Engineer: The target is a bacterial cupin type-2 domain-containing protein: MFIFHKETTLEDLGNGVTRRILAHDGKMMAVEVNFEQGAIGPMHNHPHEQLTYVLSGEFEFTIGEEKHVVRAGDTLYKRPNIMHGCVCLKPGTLLDTFTPVREDFLKA

The starting antibody Fv is: VH: QVQLVQSGAEVKKPGASVKVSCKASGYTFSYGIIHWVRQAPGQGLEWMGRILFGSGNTKYAPRLQDRVTMTRDTSTSTVYMELSSLRSEDTAVYYCASEGPLFEYWGQGTTVTVSS VL: DVVMTQSPLSLPVTLGQPASISCKSSQSVVHSEGYNQLNWFQQRPGQSPRRLIYQISYRDPGVPDRFSGSGSGTDFTLKISRVEAEDVGVYYCLQGGLNQRLFGQGTRLEIK

Modelled complex:
């Protein structure tokens, strides 16, 4: 399966955050999330395992009780149900990958 | 301890403008969403707008967008809300609120009274 | 435009009993990334509002676990499992939409 970026839909999530759902099939899903400077990802959790690759920019992430600044090339692992959130320090993009598929993103 | 400190009470005449400040104490705004919310006497809460502190980008409530301006000063960790062409119905307590990824802090409120 | 409707507007409750406040949105609230979701606020007499619940069901730090939020689509509920004297005040829901944020009209909780 090939998913071409130009054929994906940019969804405006508000307050400086946009999203593109990328490739997803079987047990895996990839999602692009774009942040303006100062935009936030509120603290939340989900049962899905998540890997995040920082494609660009700079973010302060909180994962459980750990807090670190991450930049392009850095990766983050989020075990099932761990609380996590972020703030965007410099405008950038995250590649979020999930297992299993975030079916809540696919409604409508 | 983190606090949002707002400027003091104001009494204004109709047609004037008011500028309310909101400053973080014990913490520097570097990120997050700063909201302004007002409450007329005996009434509920009315969202006025927000500014993204990092970028300075704003969104305003449609009812107020032609009279409200929100700005920030990164060097002093301060946000400002200015409301122009004041009317008696603008009499309210004005709150700032800082929304981060985990916490939301509220200022103590600034009473603005508009009377002739 | 989105309209947030709370019920009841006045809620007298016996101390120690449960309380439930409904919030209905005129348009669906989609829970996807947790941004701009339905929140609940408490305003005690003479105080600034305080957020209790964000994104439908997450409690802010320090909020007692007797408070819980639930709901989906257009229908949302704040529950207090056992009302205490300190819970007196006005409760607001808020929808964080893409272009607007709209409070419900408020529910005044009183001990009878």
């Amino acid at each position: 399966m090939f998913i071409f970026h130009k054929e994906t839909t940019l969804e405006d999530l508000g307050n400086g955050v946009t999203r593109r759902i990328l490739a997803h099939d079987g047990k895996m899903m990839a999602v692009e999330v774009n942040f303006e400077q100062g935009a936030i990802g509120p603290m939340h959790n989900h049962p899905h395992e998540q890997l995040t690759y920082v494609l660009s920019g700079e973010f302060e992430f909180t994962i459980g009780e750990e807090k670190h600044v991450v930049r392009a090339g850095d990766t983050l692992y989020k075990r099932p149900n761990i609380m996590h959130g972020c703030v965007c320090l410099k405008p950038g993009t995250l590649l979020d990958t999930f297992t299993p598929v975030r079916e809540d993103f696919l409604k409508a | 301890q983190v606090q949002l400190v707002q400027s003091g009470a104001e009494v204004k005449k109709p047609g004037a403008s008011v500028k309310v400040s909101c400053k973080a104490s014990g913490y520097t705004f570097s990120y997050g969403i700063i909201h302004w919310v007002r409450q007329a006497p005996g009434q509920g809460l009315e969202w006025m707008g927000r500014i993204l502190f990092g970028s300075g980008n704003t969104k305003y409530a449609p009812r107020l967008q032609d009279r409200v301006t929100m700005t920030r000063d990164t060097s002093t960790s301060t946000v400002y809300m200015e409301l122009s062409s004041l009317r008696s119905e603008d009499t309210a307590v004005y709150y700032c609120a800082s929304e981060g990824p985990l916490f939301e802090y509220w200022g103590q409120g600034t009473t603005v009274t508009v009377s002739s | 435009d989105v309209v947030m409707t709370q019920s009841p507007l006045s809620l007298p409750v016996t101390l120690g009993q449960p309380a439930s406040i409904s919030c209905k949105s005129s348009q669906s609230v989609v829970h996807s990334e947790g941004y701009n979701q339905l929140n609940w606020f408490q305003q005690r007499p003479g105080q600034s509002p305080r957020r209790l619940i964000y994104q439908i069901s997450y409690r802010d730090p320090g909020v007692p676990d007797r408070f819980s939020g639930s709901g989906s689509g257009t229908d949302f509920t704040l529950k207090i499992s056992r009302v205490e004297a300190e819970d007196v005040g006005v409760y607001y829901c808020l929808q964080g939409g893409l272009n607007q944020r709209l409070f419900g009209q408020g529910t005044r909780l009183e001990i009878k």

Where do they meet?

Analyst: The heavy chain covers target Asn15, Glu36 to Ile40, Met43, Cys86 and Val87. The light chain lies along target Asp12 to Arg19 and Gly41 to Asn45, also reaching Met83 and Phe105. Every structure and outcome here is computed, not measured. Numbering is sequential along each chain, and the template is the best design so far.

Engineer: Light-chain Tyr54, in the framework, rests against target Met43 and hydrogen-bonds to its backbone. What does Y54L do?

Analyst: It ranks far worse, so Tyr54 stays. The model cannot place the binder reliably. Leucine has neither ring nor hydroxyl, and may fit this spot poorly.

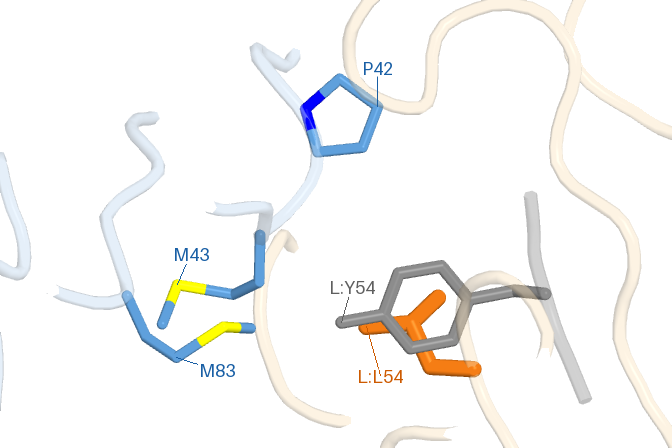
Light-chain Y54L near target Pro42, Met43 and Met83, with the old side chain gray, the new one orange and target residues blue. Throughout, dashed lines are the polar contacts of just the one model drawn; the text counts only contacts that most of the models share.

Engineer: Heavy-chain Leu52 in CDR-H2 touches target Asn15, and light-chain Glu33 in CDR-L1 touches Leu13, Arg19 and Phe105. What about L52I with E33D?

Analyst: This candidate ranks better and becomes the template. Ile52 keeps Asn15 and adds Gly38, while Asp33 forms a salt bridge with target Arg102, despite the nearby like charge of Asp104. Either closer packing or the charge pairing could explain the gain.

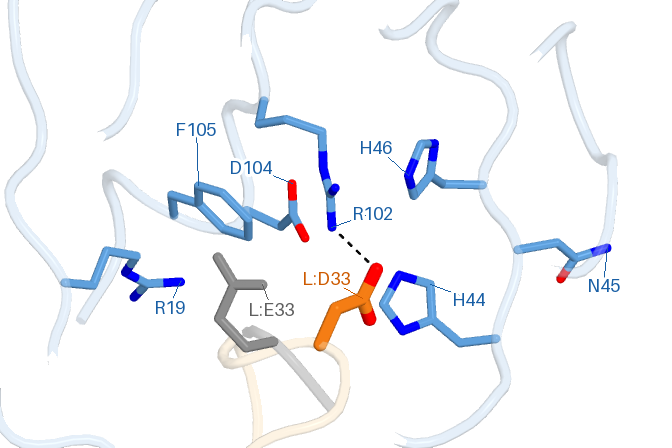
Light-chain E33D near target Arg19, Arg102, Asp104 and Phe105.

Engineer: Next is heavy-chain I52V with E99W. Ile52 meets target Asn15 and Gly38, and Glu99 in CDR-H3 lies against Ile40.

Analyst: The pair is predicted to be severely damaging and is dropped. No dependable complex emerges. Tryptophan may crowd the interface or valine may leave a gap, but their effects cannot be separated.

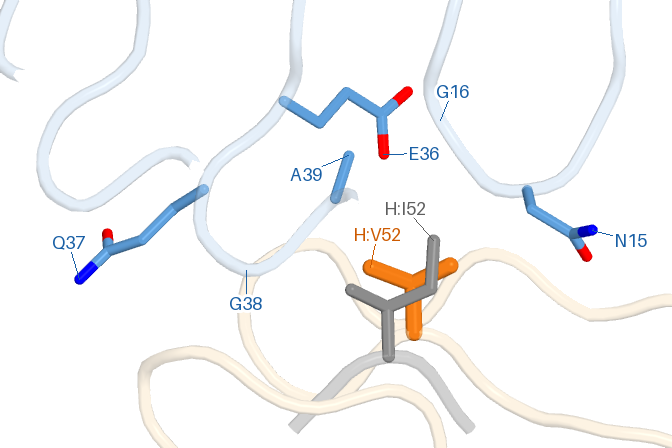
Heavy-chain I52V near target Asn15, Glu36 and Gly38.

Engineer: How does Y54W fare at the light-chain tyrosine that holds target Met43?

Analyst: It underperforms in silico and is not kept. Trp54 touches Met43 and Met83 but makes no hydrogen bond, and light-chain Tyr58 loses its hold on His44 and the Asn45 backbone. Taken with leucine, this suggests that tyrosine's particular shape suits the position.

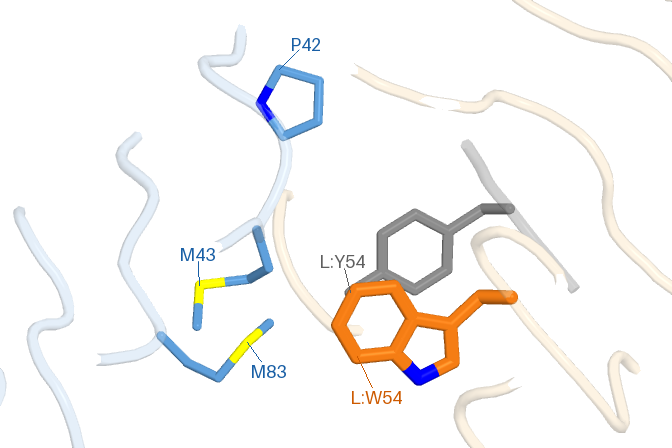
Light-chain Y54W near target Pro42, Met43 and Met83.

Engineer: Heavy-chain Tyr31 in CDR-H1 lies over target Gly38, Val87 and Leu89. What happens with Y31W?

Analyst: It is predicted to be tolerated, ranking about level, and the template stands. Trp31 finds no lasting contact, and heavy-chain Gly32 loses its backbone bond to Gly38. New contacts elsewhere, such as heavy-chain Pro101 with Ile40, may compensate.

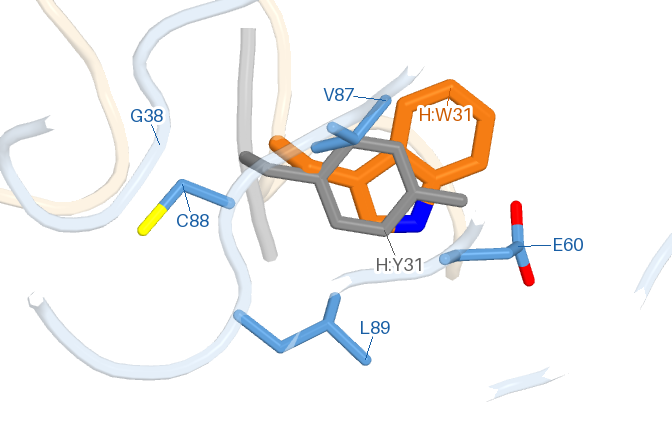
Heavy-chain Y31W near target Gly38, Val87 and Leu89.

Engineer: Heavy-chain Asn57 in CDR-H2 touches and hydrogen-bonds to target Glu36. And N57S?

Analyst: It outperforms the template in silico and replaces it. Ser57 only grazes Glu36, so local contacts do not explain the gain. The smaller residue may let the binder resettle: light-chain Ser32 now bonds to Arg19, and light-chain Gln55 takes over the Met43 backbone bond from Tyr54.

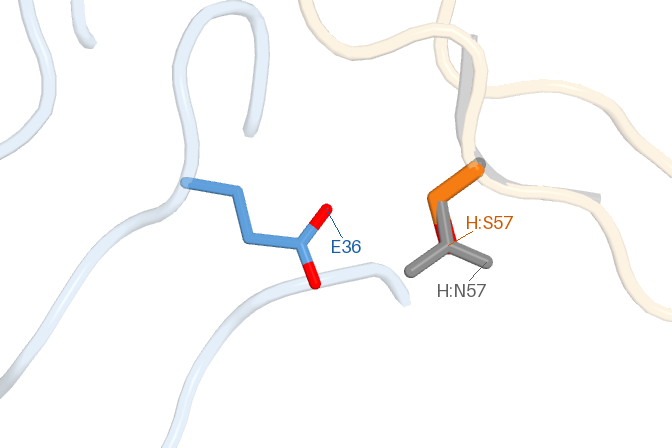
Heavy-chain N57S near target Glu36.

Engineer: Light-chain Asn99 in CDR-L3 sits against target Gly14 and hydrogen-bonds to the Asn15 backbone. What does N99D bring?

Analyst: It is predicted to weaken binding, so Asn99 remains. Asp99 loses those contacts and sits near the like charge of target Asp12, while light-chain Asp33 loses its salt bridge. Repulsion and the missing amide are both plausible causes.

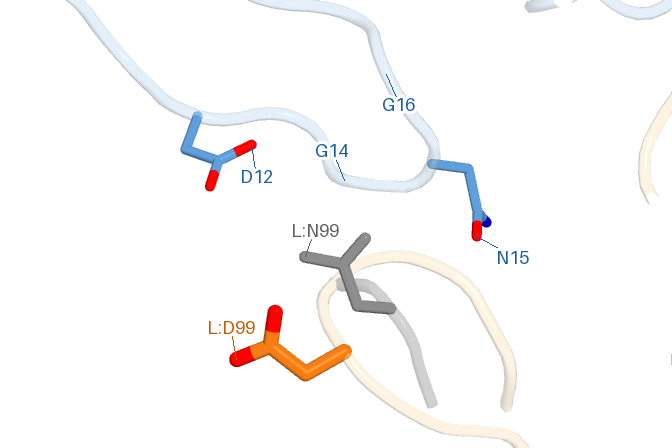
Light-chain N99D near target Asp12, Gly14 and Asn15.

Engineer: Light-chain Tyr35 in CDR-L1 nestles against target Leu13, Val17 and Pro42. What about Y35F?

Analyst: The ranking is essentially unchanged, and the template keeps tyrosine. Phe35 touches the same residues, so on this hydrophobic patch the hydroxyl appears dispensable.

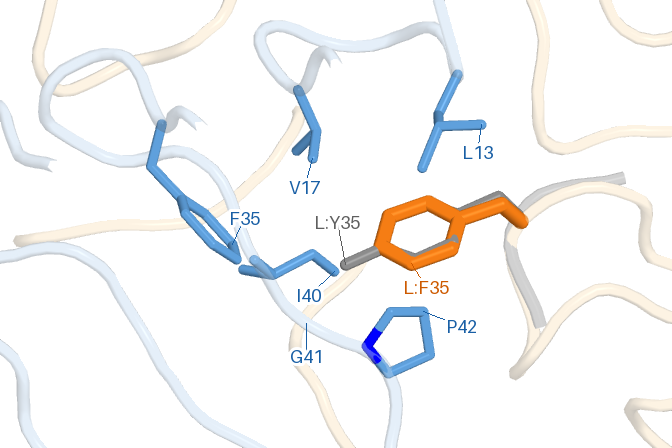
Light-chain Y35F near target Leu13, Val17 and Pro42.

Engineer: Light-chain Tyr58 in CDR-L2 hydrogen-bonds to the side chain and backbone of target Asn45 and leans on Met83. How does Y58D do?

Analyst: It is less likely to bind, by the model, and is set aside. Asp58 scarcely reaches Met83, and the Asn45 bonds disappear. Aspartate is probably too short to span both partners.

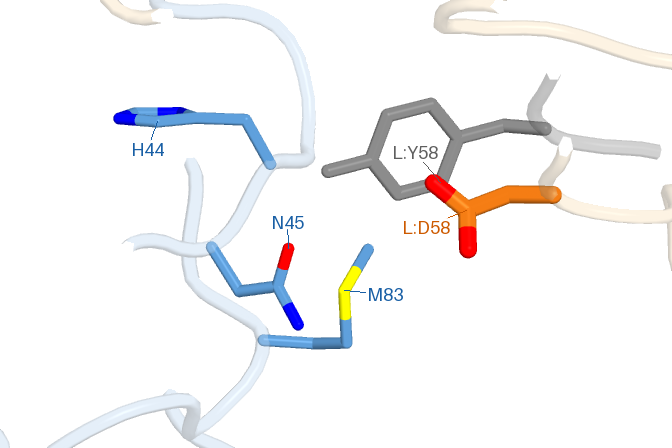
Light-chain Y58D near target His44, Asn45 and Met83.

Engineer: In heavy-chain CDR-H3, Pro101 touches target Ile40, Cys86 and Val87 and bonds backbone to backbone with Met43, which Leu102 also touches. What of P101D with L102F?

Analyst: The candidate ranks worse, and neither substitution is kept. Phe102 still meets Met43, but Asp101 loses proline's contacts and lies near target Glu60. That charge clash is a likely culprit, though phenylalanine may contribute.

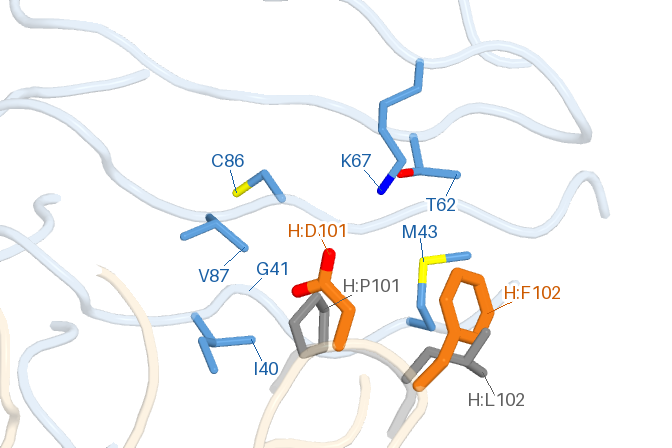
Heavy-chain P101D and L102F near target Ile40, Met43, Cys86 and Val87.

Engineer: Heavy-chain Tyr31 currently rests on target Val87 and Leu89. What does Y31L do?

Analyst: It underperforms in silico, so tyrosine stays. Leu31 makes no consistent contact, and heavy-chain Pro101 slips off Val87. Tryptophan also lost contact yet held its rank, so an aromatic ring may matter in a way the contacts do not show.

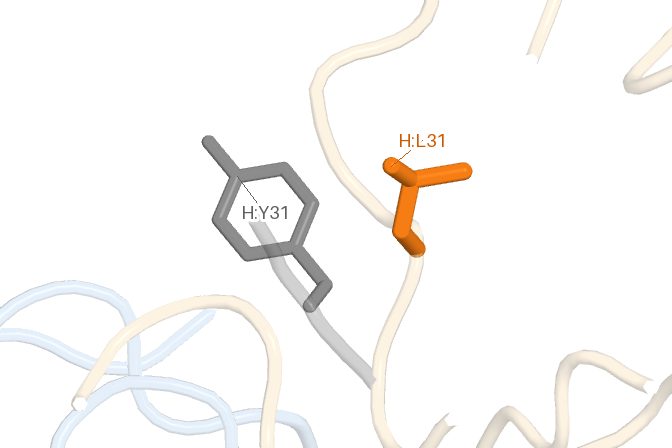
Heavy-chain Y31L, with the old binder laid onto the new pose and no target residue close enough to draw.

Engineer: What about N99R at the light-chain asparagine that meets target Gly14 and Asn15?

Analyst: Binding is predicted to weaken, and the template is unchanged. Arg99 finds no stable partner, and light-chain Asp33 again loses Arg102. Since both charges do worse, repulsion alone seems an insufficient explanation at this position.

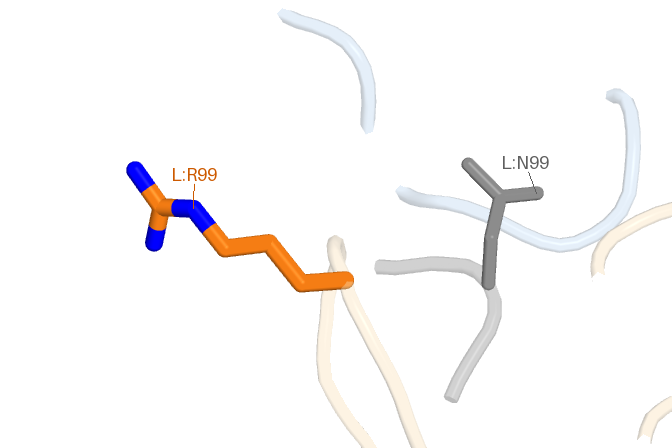
Light-chain N99R, with the old binder laid onto the new pose and no target residue close enough to draw.

Engineer: And N99V, an uncharged side chain for that same contact with target Gly14 and Asn15?

Analyst: It ranks far worse and is discarded. Val99 does not stay on the target, and light-chain Ser32 and Asp33 lose hydrogen bonds to Arg19 and His44. Every replacement forfeits the Asn15 backbone bond, suggesting that the small amide helps seat this loop.

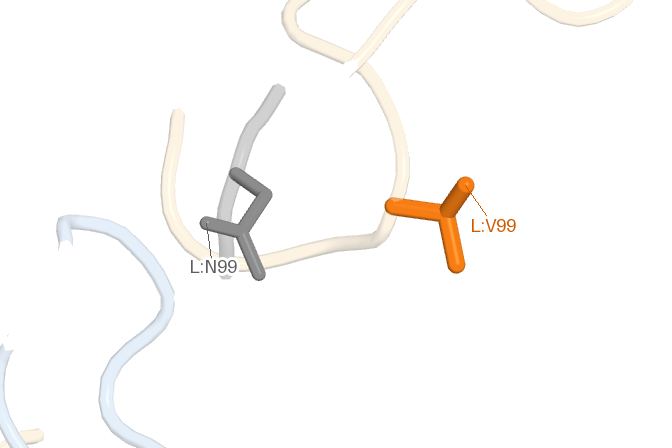
Light-chain N99V, with the old binder laid onto the new pose and no target residue close enough to draw.

Engineer: How does Y31R fare in place of the heavy-chain tyrosine on target Val87 and Leu89?

Analyst: By the model it is much less likely to bind, so Tyr31 remains. No trustworthy pose comes out. A flexible, charged side chain probably suits this nonpolar surface poorly, consistent with a preference for aromatics.

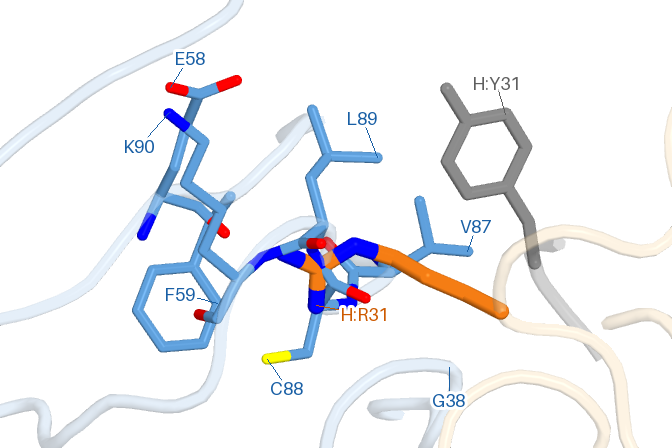
Heavy-chain Y31R, laid onto the earlier design's pose, near target Gly38, Val87 and Leu89.

Engineer: Light-chain Asp33 pairs with target Arg102, bonds to His44 and touches Phe105, while Tyr58 holds Asn45 and Met83. What about D33R with Y58T?

Analyst: Together they are predicted to be highly damaging and are not adopted. The binder's placement becomes uncertain. Arginine could repel Arg102, and threonine, like aspartate, may be too short at 58, but neither can be singled out.

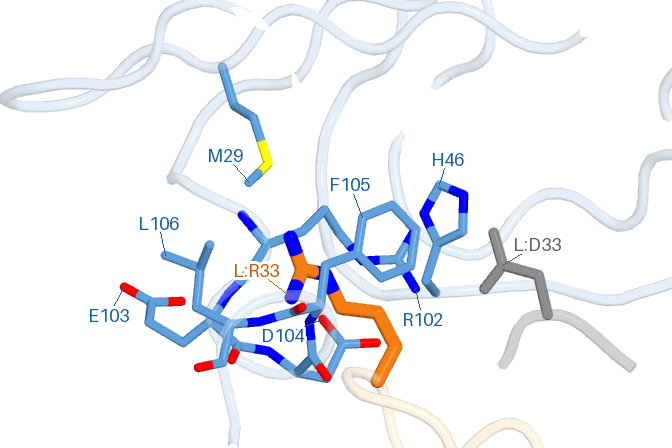
Light-chain D33R, laid onto the earlier design's pose, near target Arg102, Asp104 and Phe105.

Engineer: Heavy-chain Pro101 contacts target Ile40, Cys86, Val87 and the Met43 backbone. What does P101Y do?

Analyst: It is predicted to be advantageous and joins the template. Tyr101 keeps those contacts, extends its packing to Met43, Glu60, Thr62 and Gly85, and hydrogen-bonds to Glu60 and Thr62. The ring probably fills unused space, offering Glu60 a hydroxyl where aspartate presented a like charge.

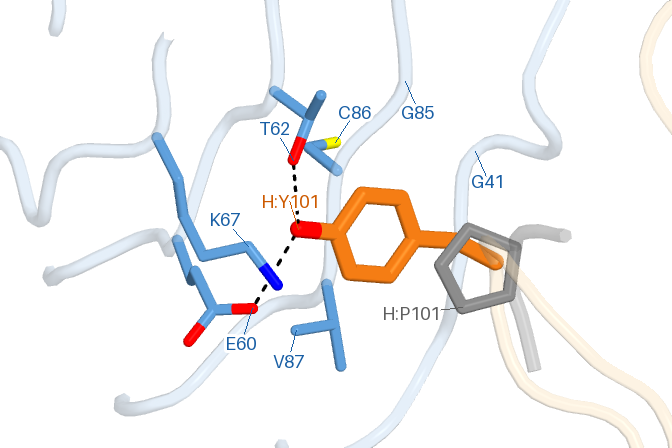
Heavy-chain P101Y near target Glu60, Thr62, Cys86 and Val87.

Engineer: Which design is best overall?

Analyst: The one carrying heavy-chain L52I, N57S and P101Y with light-chain E33D. It ranks far better than the start, and its interface is confidently predicted. Its sequence is: VH: QVQLVQSGAEVKKPGASVKVSCKASGYTFSYGIIHWVRQAPGQGLEWMGRIIFGSGSTKYAPRLQDRVTMTRDTSTSTVYMELSSLRSEDTAVYYCASEGYLFEYWGQGTTVTVSS VL: DVVMTQSPLSLPVTLGQPASISCKSSQSVVHSDGYNQLNWFQQRPGQSPRRLIYQISYRDPGVPDRFSGSGSGTDFTLKISRVEAEDVGVYYCLQGGLNQRLFGQGTRLEIK

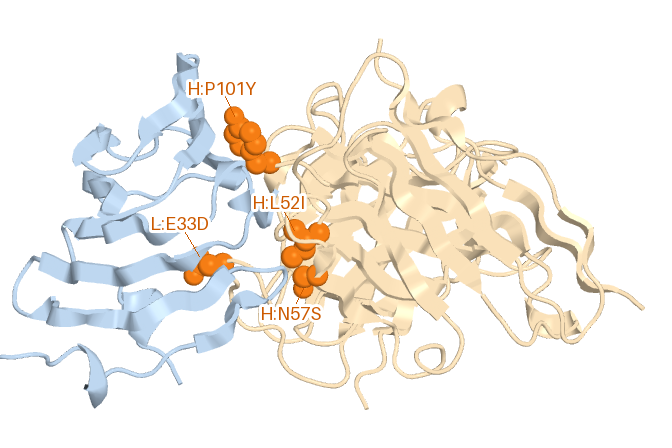
The whole final complex, with the target pale blue, the binder pale orange and side chains that differ from the start as orange spheres.

Engineer: What does this target want from a binder?

Analyst: On the heavy chain, the predictions favor tyrosine at 101, covering target Ile40, Met43, Cys86 and Val87 while bonding to Glu60 and Thr62. They also favor an aromatic at 31, where tyrosine covers Val87 and Leu89, and a small serine at 57.

On the light chain, they favor tyrosine at 54 for Met43 and at 58 for Asn45 and Met83, tyrosine or phenylalanine at 35 by Leu13, and asparagine at 99 by Gly14 and Asn15. Light-chain Asp33, whose salt bridge shifts to Arg19 in the best design, and heavy-chain Ile52 are supported only as a pair.

The predictions disfavor acidic side chains facing target Asp12 or Glu60, non-aromatic replacements for the tyrosines at heavy-chain 31 and light-chain 54 and 58, and extra bulk at light-chain 54.